The starting design is a nanobody with no settled position on its target, a DsrE family protein from the FCB group. All structures and outcomes here are computed, and none has been checked by experiment.

Target sequence: MNQDNKLAIVWTSADKEVAEKMVFMYAYNAAKFEWWDEINFIIWGPSSKLLSEDTDLQDYIKKMKEVGINIYACKACADMYKVSDKLSEIGIEVKYMGKPLTQYLQEDNKVITF

Starting binder: QGQLVESGGGLVQPGGSLRLSCADAGSIFSSYIVGWYRQAPGKERELVARILSDGRIIYADFVKGRFTISRDNAKSTLYLQMNSLKPEDTAMYYCAKRVRLGPANTITYWGQGTRVTVSA

Modelled complex:
């Protein structure tokens, strides 16, 4: 019997090395090689500010979207950092993520936080 | 392997439309993850669109608003409606069906492909 493999990644860290060498690299390759049927990538925390300021990471996010990763930023958090408009401008869906994350945790996503 | 047959490819002008079909003999289409992929000459195969077994659809970013994936479970047929075609959409298009055998153990069955050429 087939069942969808779904992953939710919550990226919180403001450490560029963690982003480039671990979080983005795993997400990108896992999507590209189809290790997961759906990947939901959630930007929540100081990562929101880091992404808004770093063009290398913004370019990486574009590549992640190209391989089919669903990418969201938490609106409440992005508003606290005053980066909601910037994140939307670079193509990230900014919305309230409390209920979606709760649904991932209560349903069939595997959830991991960095 | 062997049971997926794509059709509907061809030569079309920029801005044109094509509808690709993929027939899957003898299986319960709704139980599988199914999708369309493409491979241009000299490039790696890339995702175009995928339907999950719960019905959710994932599109690659480059196809937003132009392509629509759908399936007809009664006919075991997967479709890709391609509108507003561009020369960069020129590629061999493959239908795929994914079967999971266990944790980290997934087999993808590929069709033989149908060619789409977009040129003035």
């Amino acid at each position: 019997m087939n069942q969808d493999n779904k992953l939710a990644i919550v990226w919180t860290s403001a450490d560029k090395e963690v982003a480039e060498k671990m979080v983005f690299m795993y997400a990108y390759n896992a999507a590209k090689f189809e290790w997961w049927d759906e990947i939901n990538f959630i930007i929540w925390g100081p990562s929101s500010k880091l992404l808004s300021e770093d063009t290398d990471l913004q370019d990486y996010i574009k590549k992640m979207k190209e391989v089919g990763i669903n990418i969201y930023a938490c609106k409440a958090c992005a508003d606290m950092y005053k980066v909601s408009d910037k994140l939307s401008e670079i193509g990230i869906e900014v919305k309230y993520m409390g209920k979606p994350l709760t649904q991932y945790l209560q349903e069939d996503n595997k959830v991991i936080t960095f | 392997q062997g049971q997926l047959v794509e059709s509907g490819g061809g030569l079309v002008q920029p801005g044109g439309s094509l509808r690709l079909s993929c027939a899957d003999a003898g299986s319960i289409f709704s139980s599988y993850i199914v999708g369309w992929y493409r491979q241009a000459p000299g490039k790696e195969r890339e995702l175009v669109a995928r339907i999950l077994s719960d019905g959710r659809i994932i599109y690659a970013d480059f196809v937003k608003g132009r392509f629509t994936i759908s399936r007809d479970n009664a006919k075991s047929t997967l479709y890709l409606q391609m509108n507003s075609l561009k020369p960069e959409d020129t590629a061999m298009y493959y239908c795929a069906k994914r079967v999971r055998l266990g944790p980290a153990n997934t087999i993808t069955y590929w069709g033989q492909g149908t060619r789409v050429t977009v040129s003035a």

Numbering runs sequentially along each chain and follows no antibody scheme. Each mutant is made from and compared with the current lead, initially the starting design.

What happens to binding when the binder carries R50A and V99I? Binding probably deteriorates. CDR2 loses a long, positive side chain while CDR3 gains a little hydrophobic bulk. Neither design docks reliably, so contacts cannot explain the result.

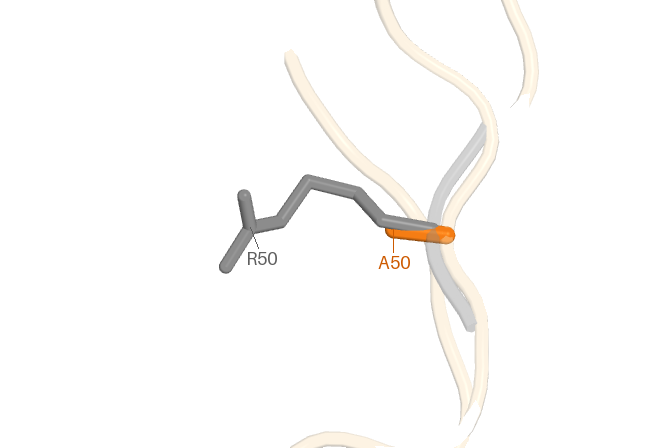
R50A is shown with the old binder laid onto the new pose, the old side chain gray and the new orange; target residues, blue in close-ups, are too distant to appear. Only one of the repeated predictions is pictured each time, with dashes for its possible hydrogen bonds; only those that persist from model to model count as bonds in the text.

Is it true that Y32I with S53G would leave binding unaffected? No, predicted binding would drop. CDR1 loses an aromatic ring and CDR2 trades a hydroxyl for backbone flexibility, but no dependable pose shows which matters.

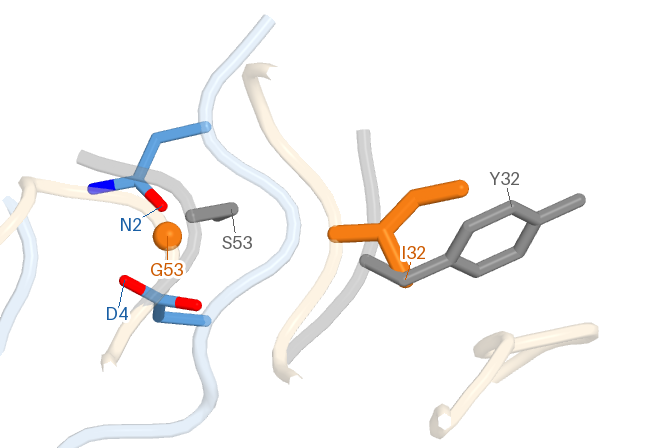
Y32I and S53G are shown with target Asn2 and Asp4.

Is R98M positive, negative or null for affinity? Negative, most likely. Methionine keeps much of arginine's length in CDR3 but lacks its charge. The charge may therefore be useful, though the binder's placement remains uncertain.

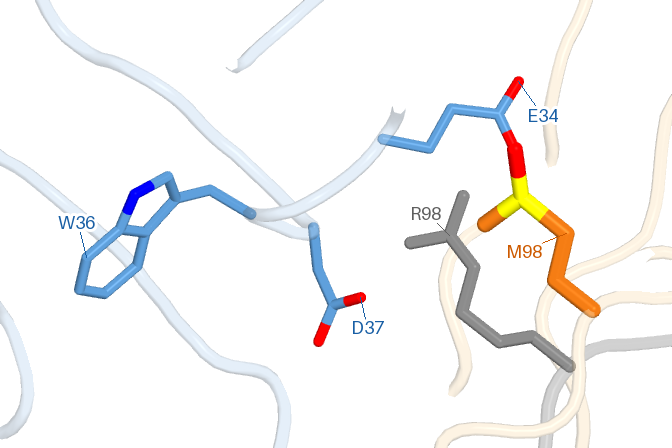
R98M is shown with target Glu34, Trp36 and Asp37.

Is I33M with R100G a gain or a loss for binding? Seemingly a loss, as modelled. A branched CDR1 side chain becomes a flexible one, and CDR3 loses an arginine. There are no trustworthy contacts to compare.

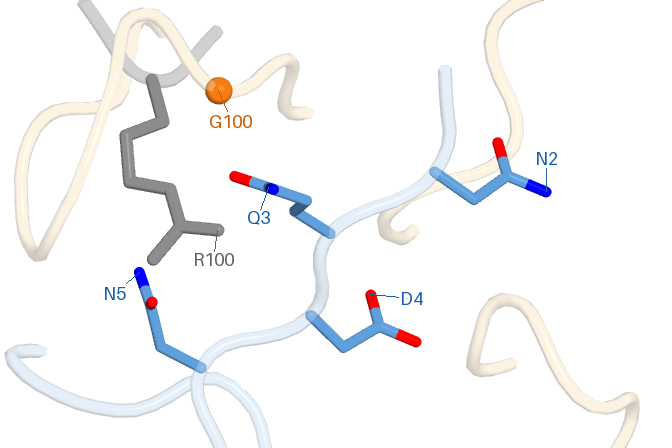
R100G is shown with target Asn2, Gln3, Asp4 and Asn5.

What does S53D do to binding? Binding probably weakens. The edit puts a negative charge beside the binder's own Asp54 in CDR2, and the nanobody still finds no clear site.

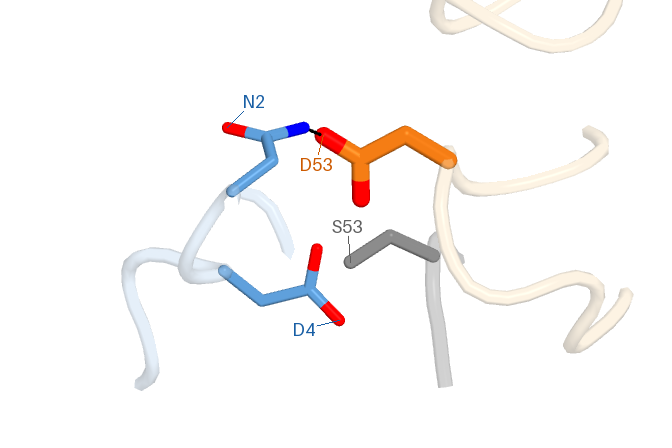
S53D is shown with target Asn2 and Asp4.

Would L52R with S53P leave binding unchanged? No, it is expected to fall. CDR2 exchanges a hydrophobic side chain for a charged one and gains a rigid proline. With docking unresolved, the cause is unclear.

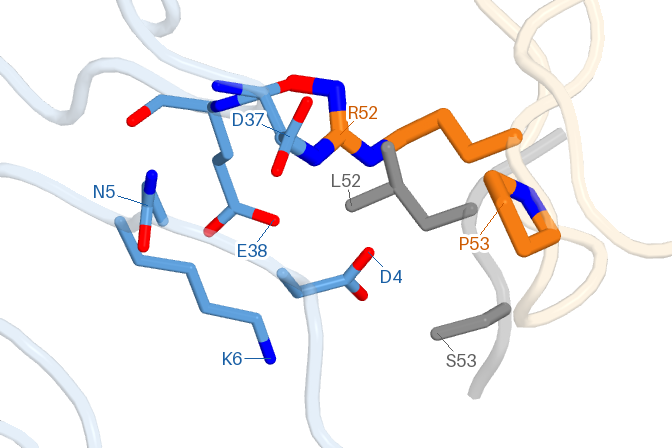
L52R and S53P are shown with target Asp4, Asn5, Lys6, Asp37 and Glu38.

How does R100G alone rate for affinity? Negative, most likely. Losing this CDR3 arginine is unfavorable even without I33M. Glycine may loosen the loop or remove useful polar groups, but no firm pose supports either idea.

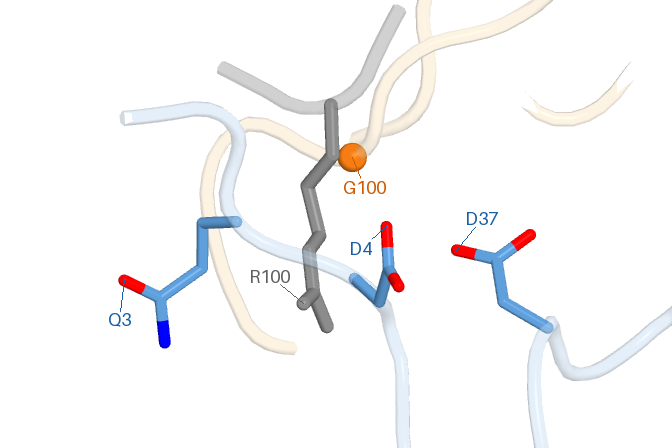
R100G is shown with target Gln3, Asp4 and Asp37, the old binder laid onto the new pose.

Would you call R98N with T108V a gain or a loss? A predicted loss, again without a clear placement. Both edits lie in CDR3. Asparagine, like methionine, removes the charge at binder position 98, although losing the threonine hydroxyl may also count.

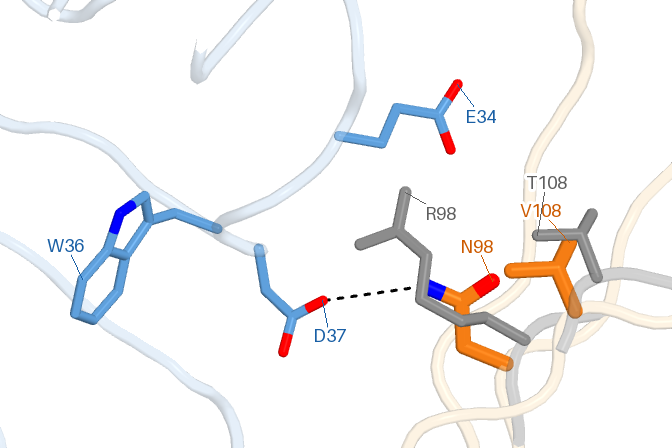
R98N and T108V are shown with target Glu34, Trp36 and Asp37.

What happens when the binder carries D54Y? Binding probably deteriorates. A bulky aromatic replaces a small acid in CDR2 without settling the nanobody on the target. The starting design remains the current lead.

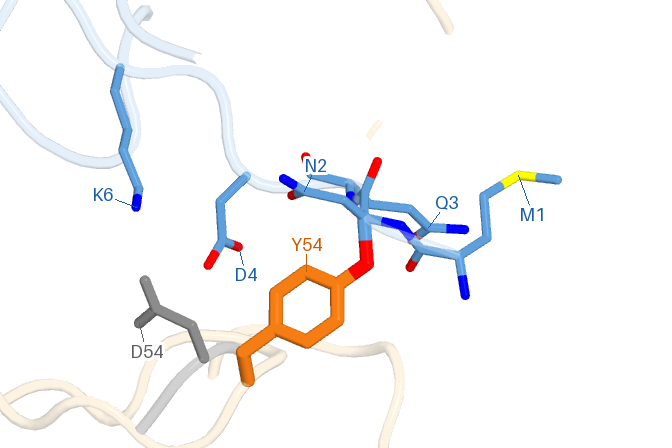
D54Y is shown with target Met1, Asn2, Gln3, Asp4 and Lys6.

Is it true that I33P with I57T would leave binding unaffected? No, predicted binding would rise sharply, and both edits enter the current lead. The binder now has a defined pose, with its Pro33 in CDR1 resting against the target's loop residues Gln3, Asp4 and Asp37. Its Thr57 in CDR2 makes no consistent contact. Compact, rigid proline may suit the space between these loops, but the paired edits cannot be credited separately.

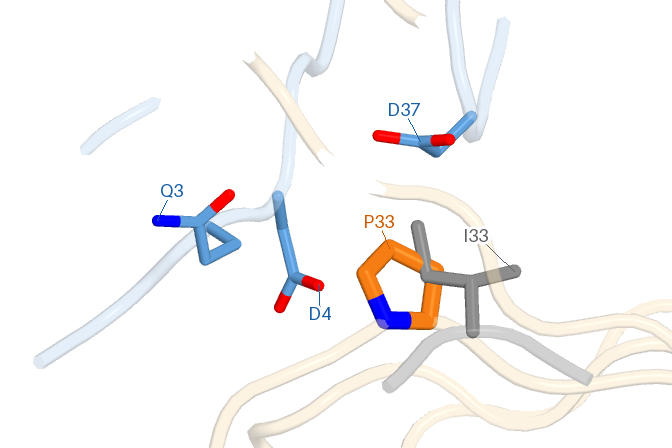
I33P is shown with target Gln3, Asp4 and Asp37.

Is P33V positive, negative or null for affinity? Null, most likely, so proline stays. Valine touches only target Asp37. Binder Tyr32 and Arg100 lose contacts with target Gln3, and binder Leu52 leaves target Glu38, while framework Glu44 gains a salt bridge to target Lys32. These shifts may cancel, and proline itself appears dispensable.

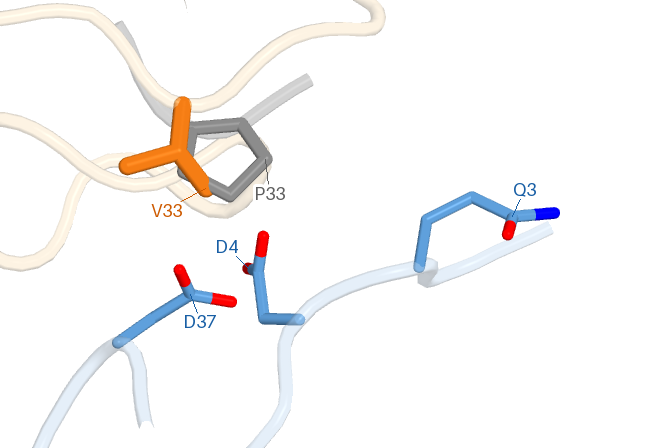
P33V is shown with target Gln3, Asp4 and Asp37.

Is R56K a gain or a loss for binding? Seemingly neither; the prediction is a wash, and arginine stays. In CDR2, either side chain lies against target Glu38 and forms a salt bridge with it, which suggests that positive charge is enough. Lysine avoids arginine's closeness to the like-charged target Lys6, with no evident benefit.

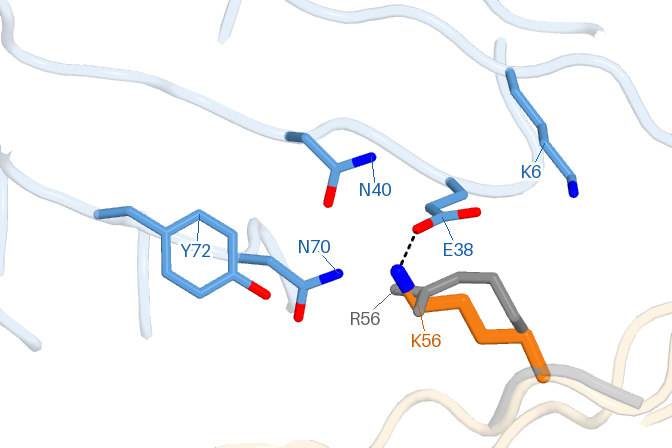
R56K is shown with target Lys6, Glu38, Asn40, Asn70 and Tyr72.

What becomes of binding with I58T and R98Q? It probably deteriorates severely. In the current lead, binder Ile58 leans on target Glu38, while binder Arg98 forms salt bridges with target Glu34 and Asp37 and hydrogen-bonds to the Glu34 backbone. The mutant no longer docks reliably. Neutral glutamine cannot keep those salt bridges, a plausible cause, though the smaller, polar threonine may share the blame.

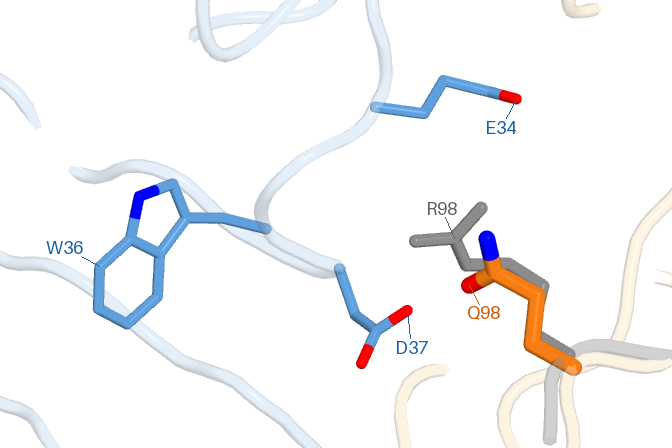
R98Q is shown with target Glu34, Trp36 and Asp37, the mutant laid onto the earlier pose.

Would R50N with D54N leave binding as it is? No, modelled binding would drop steeply. Binder Arg50 pairs with target Glu34 and hydrogen-bonds to the backbone of target Asp37. Binder Asp54 pairs with target Lys6 and makes a backbone hydrogen bond with target Asp4, despite their like charges. With both CDR2 residues neutral, the pose becomes uncertain, suggesting that at least one charge pairing matters.

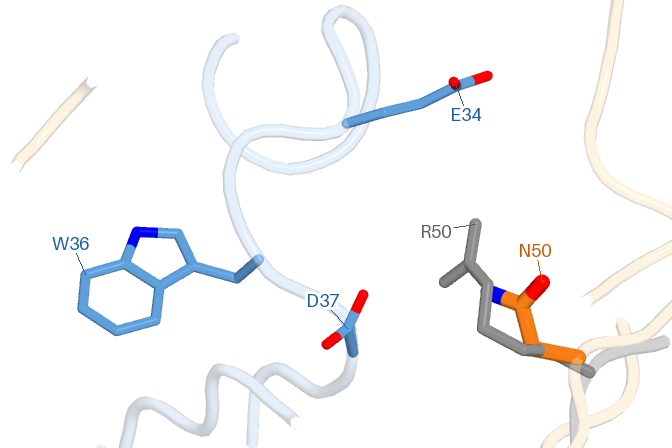
R50N is shown with target Glu34, Trp36 and Asp37.

How would you rate P33D for affinity? Strongly negative, most likely. An acid takes the place where proline meets target Asp4 and Asp37, and the defined pose is lost. Repulsion between carboxylates is a reasonable inference.

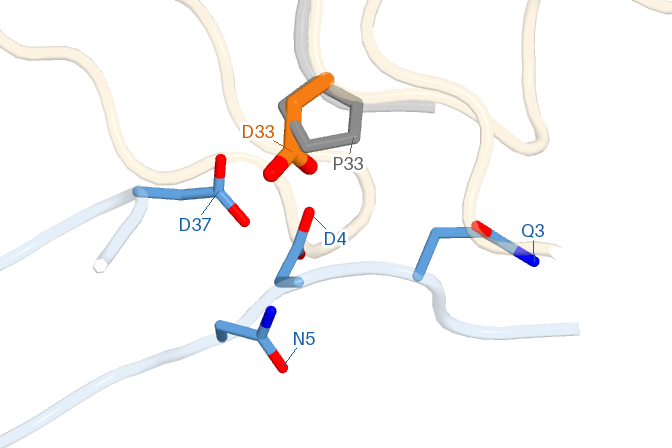
P33D is shown with target Gln3, Asp4, Asn5 and Asp37, the mutant laid onto the earlier pose.

Is P33K a gain or a loss, in your view? Seemingly a large loss in predicted binding. Lysine forms salt bridges with target Asp4 and Asp37 and hydrogen-bonds to the backbone of target Asn2 and Gln3. However, binder Tyr32, Arg50 and Leu52 lose their packing against target Gln3, Asp37 and Lys6, respectively. Since both charges fare badly and valine is tolerated, this position seems to favor a compact, uncharged residue.

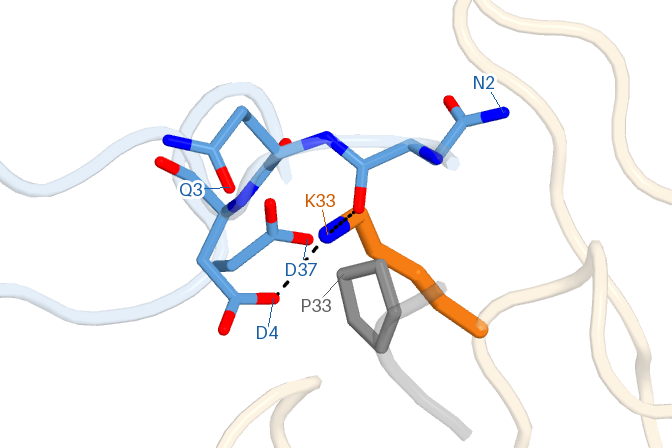
P33K is shown with target Asn2, Gln3, Asp4 and Asp37.

What happens to binding with L52N? It probably weakens greatly. Leucine in CDR2 nestles among target Asp4, Lys6, Asp37 and Glu38, whereas asparagine keeps only the Asp4 packing and adds a hydrogen bond to Glu38. Binder Pro33 also parts from target Asp4, and binder Thr106 loses its hydrogen bond to target Asn5. Even charged residues offer carbon surfaces, which leucine may cover better.

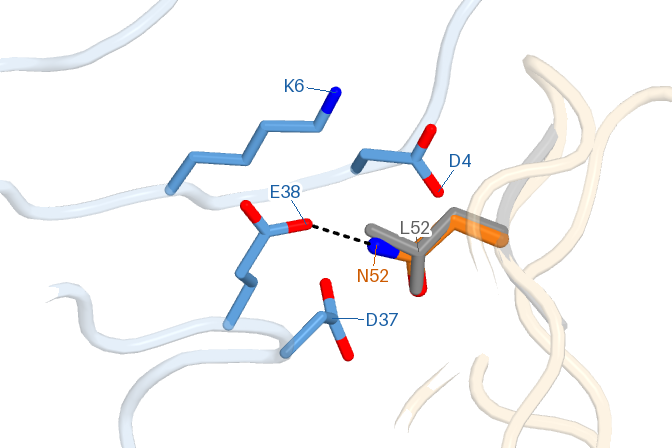
L52N is shown with target Asp4, Lys6, Asp37 and Glu38.

Is it true that A104L would leave binding unaffected? No, predicted binding would rise, and the edit joins the current lead. Alanine in CDR3 has no lasting contact, while leucine reaches Trp35 in a target loop, probably burying hydrophobic surface. Binder Pro33 and Thr106 lose the same contacts as with L52N, so those appear expendable.

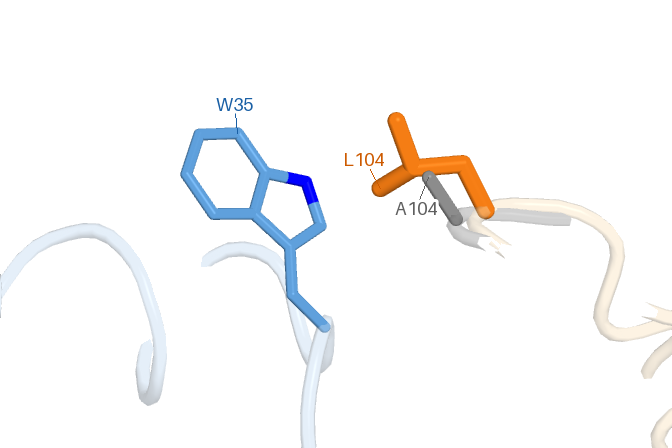
A104L is shown with target Trp35.

The best design overall carries I33P, I57T and A104L. It is predicted to bind far better than the start, with moderate confidence in its interface.

Final binder: QGQLVESGGGLVQPGGSLRLSCADAGSIFSSYPVGWYRQAPGKERELVARILSDGRTIYADFVKGRFTISRDNAKSTLYLQMNSLKPEDTAMYYCAKRVRLGPLNTITYWGQGTRVTVSA

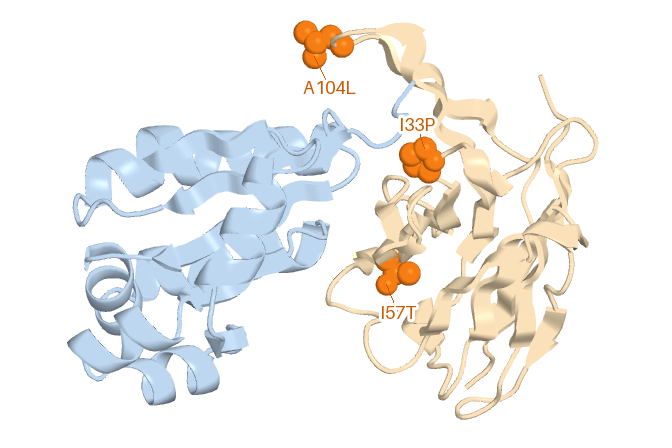
The final complex shows the target in pale blue and the binder in pale orange, with side chains that differ from the start as orange spheres.

The predictions favor a binder that meets the target's acidic Glu34, Asp37 and Glu38 with positive side chains: Arg50, Arg98, and arginine or lysine at 56. Binder Asp54 complements target Lys6, though the evidence for positions 50 and 54 comes largely from a paired edit. Binder Tyr32, Ser53 and Arg100 hold the target's Gln3 to Asn5 stretch, binder Ile58 rests on target Glu38 and Gly68, and framework Tyr37 and Asp61 hydrogen-bond to target Glu34 and Lys65, respectively.

Alongside these, the predictions favor nonpolar packing from the binder: compact proline or valine at 33, leucine at 52, and leucine at 104 to reach target Trp35. They disfavor neutralizing the salt-bridging residues, replacing Leu52 with a small polar residue, or putting either charge at 33, even one that makes new salt bridges.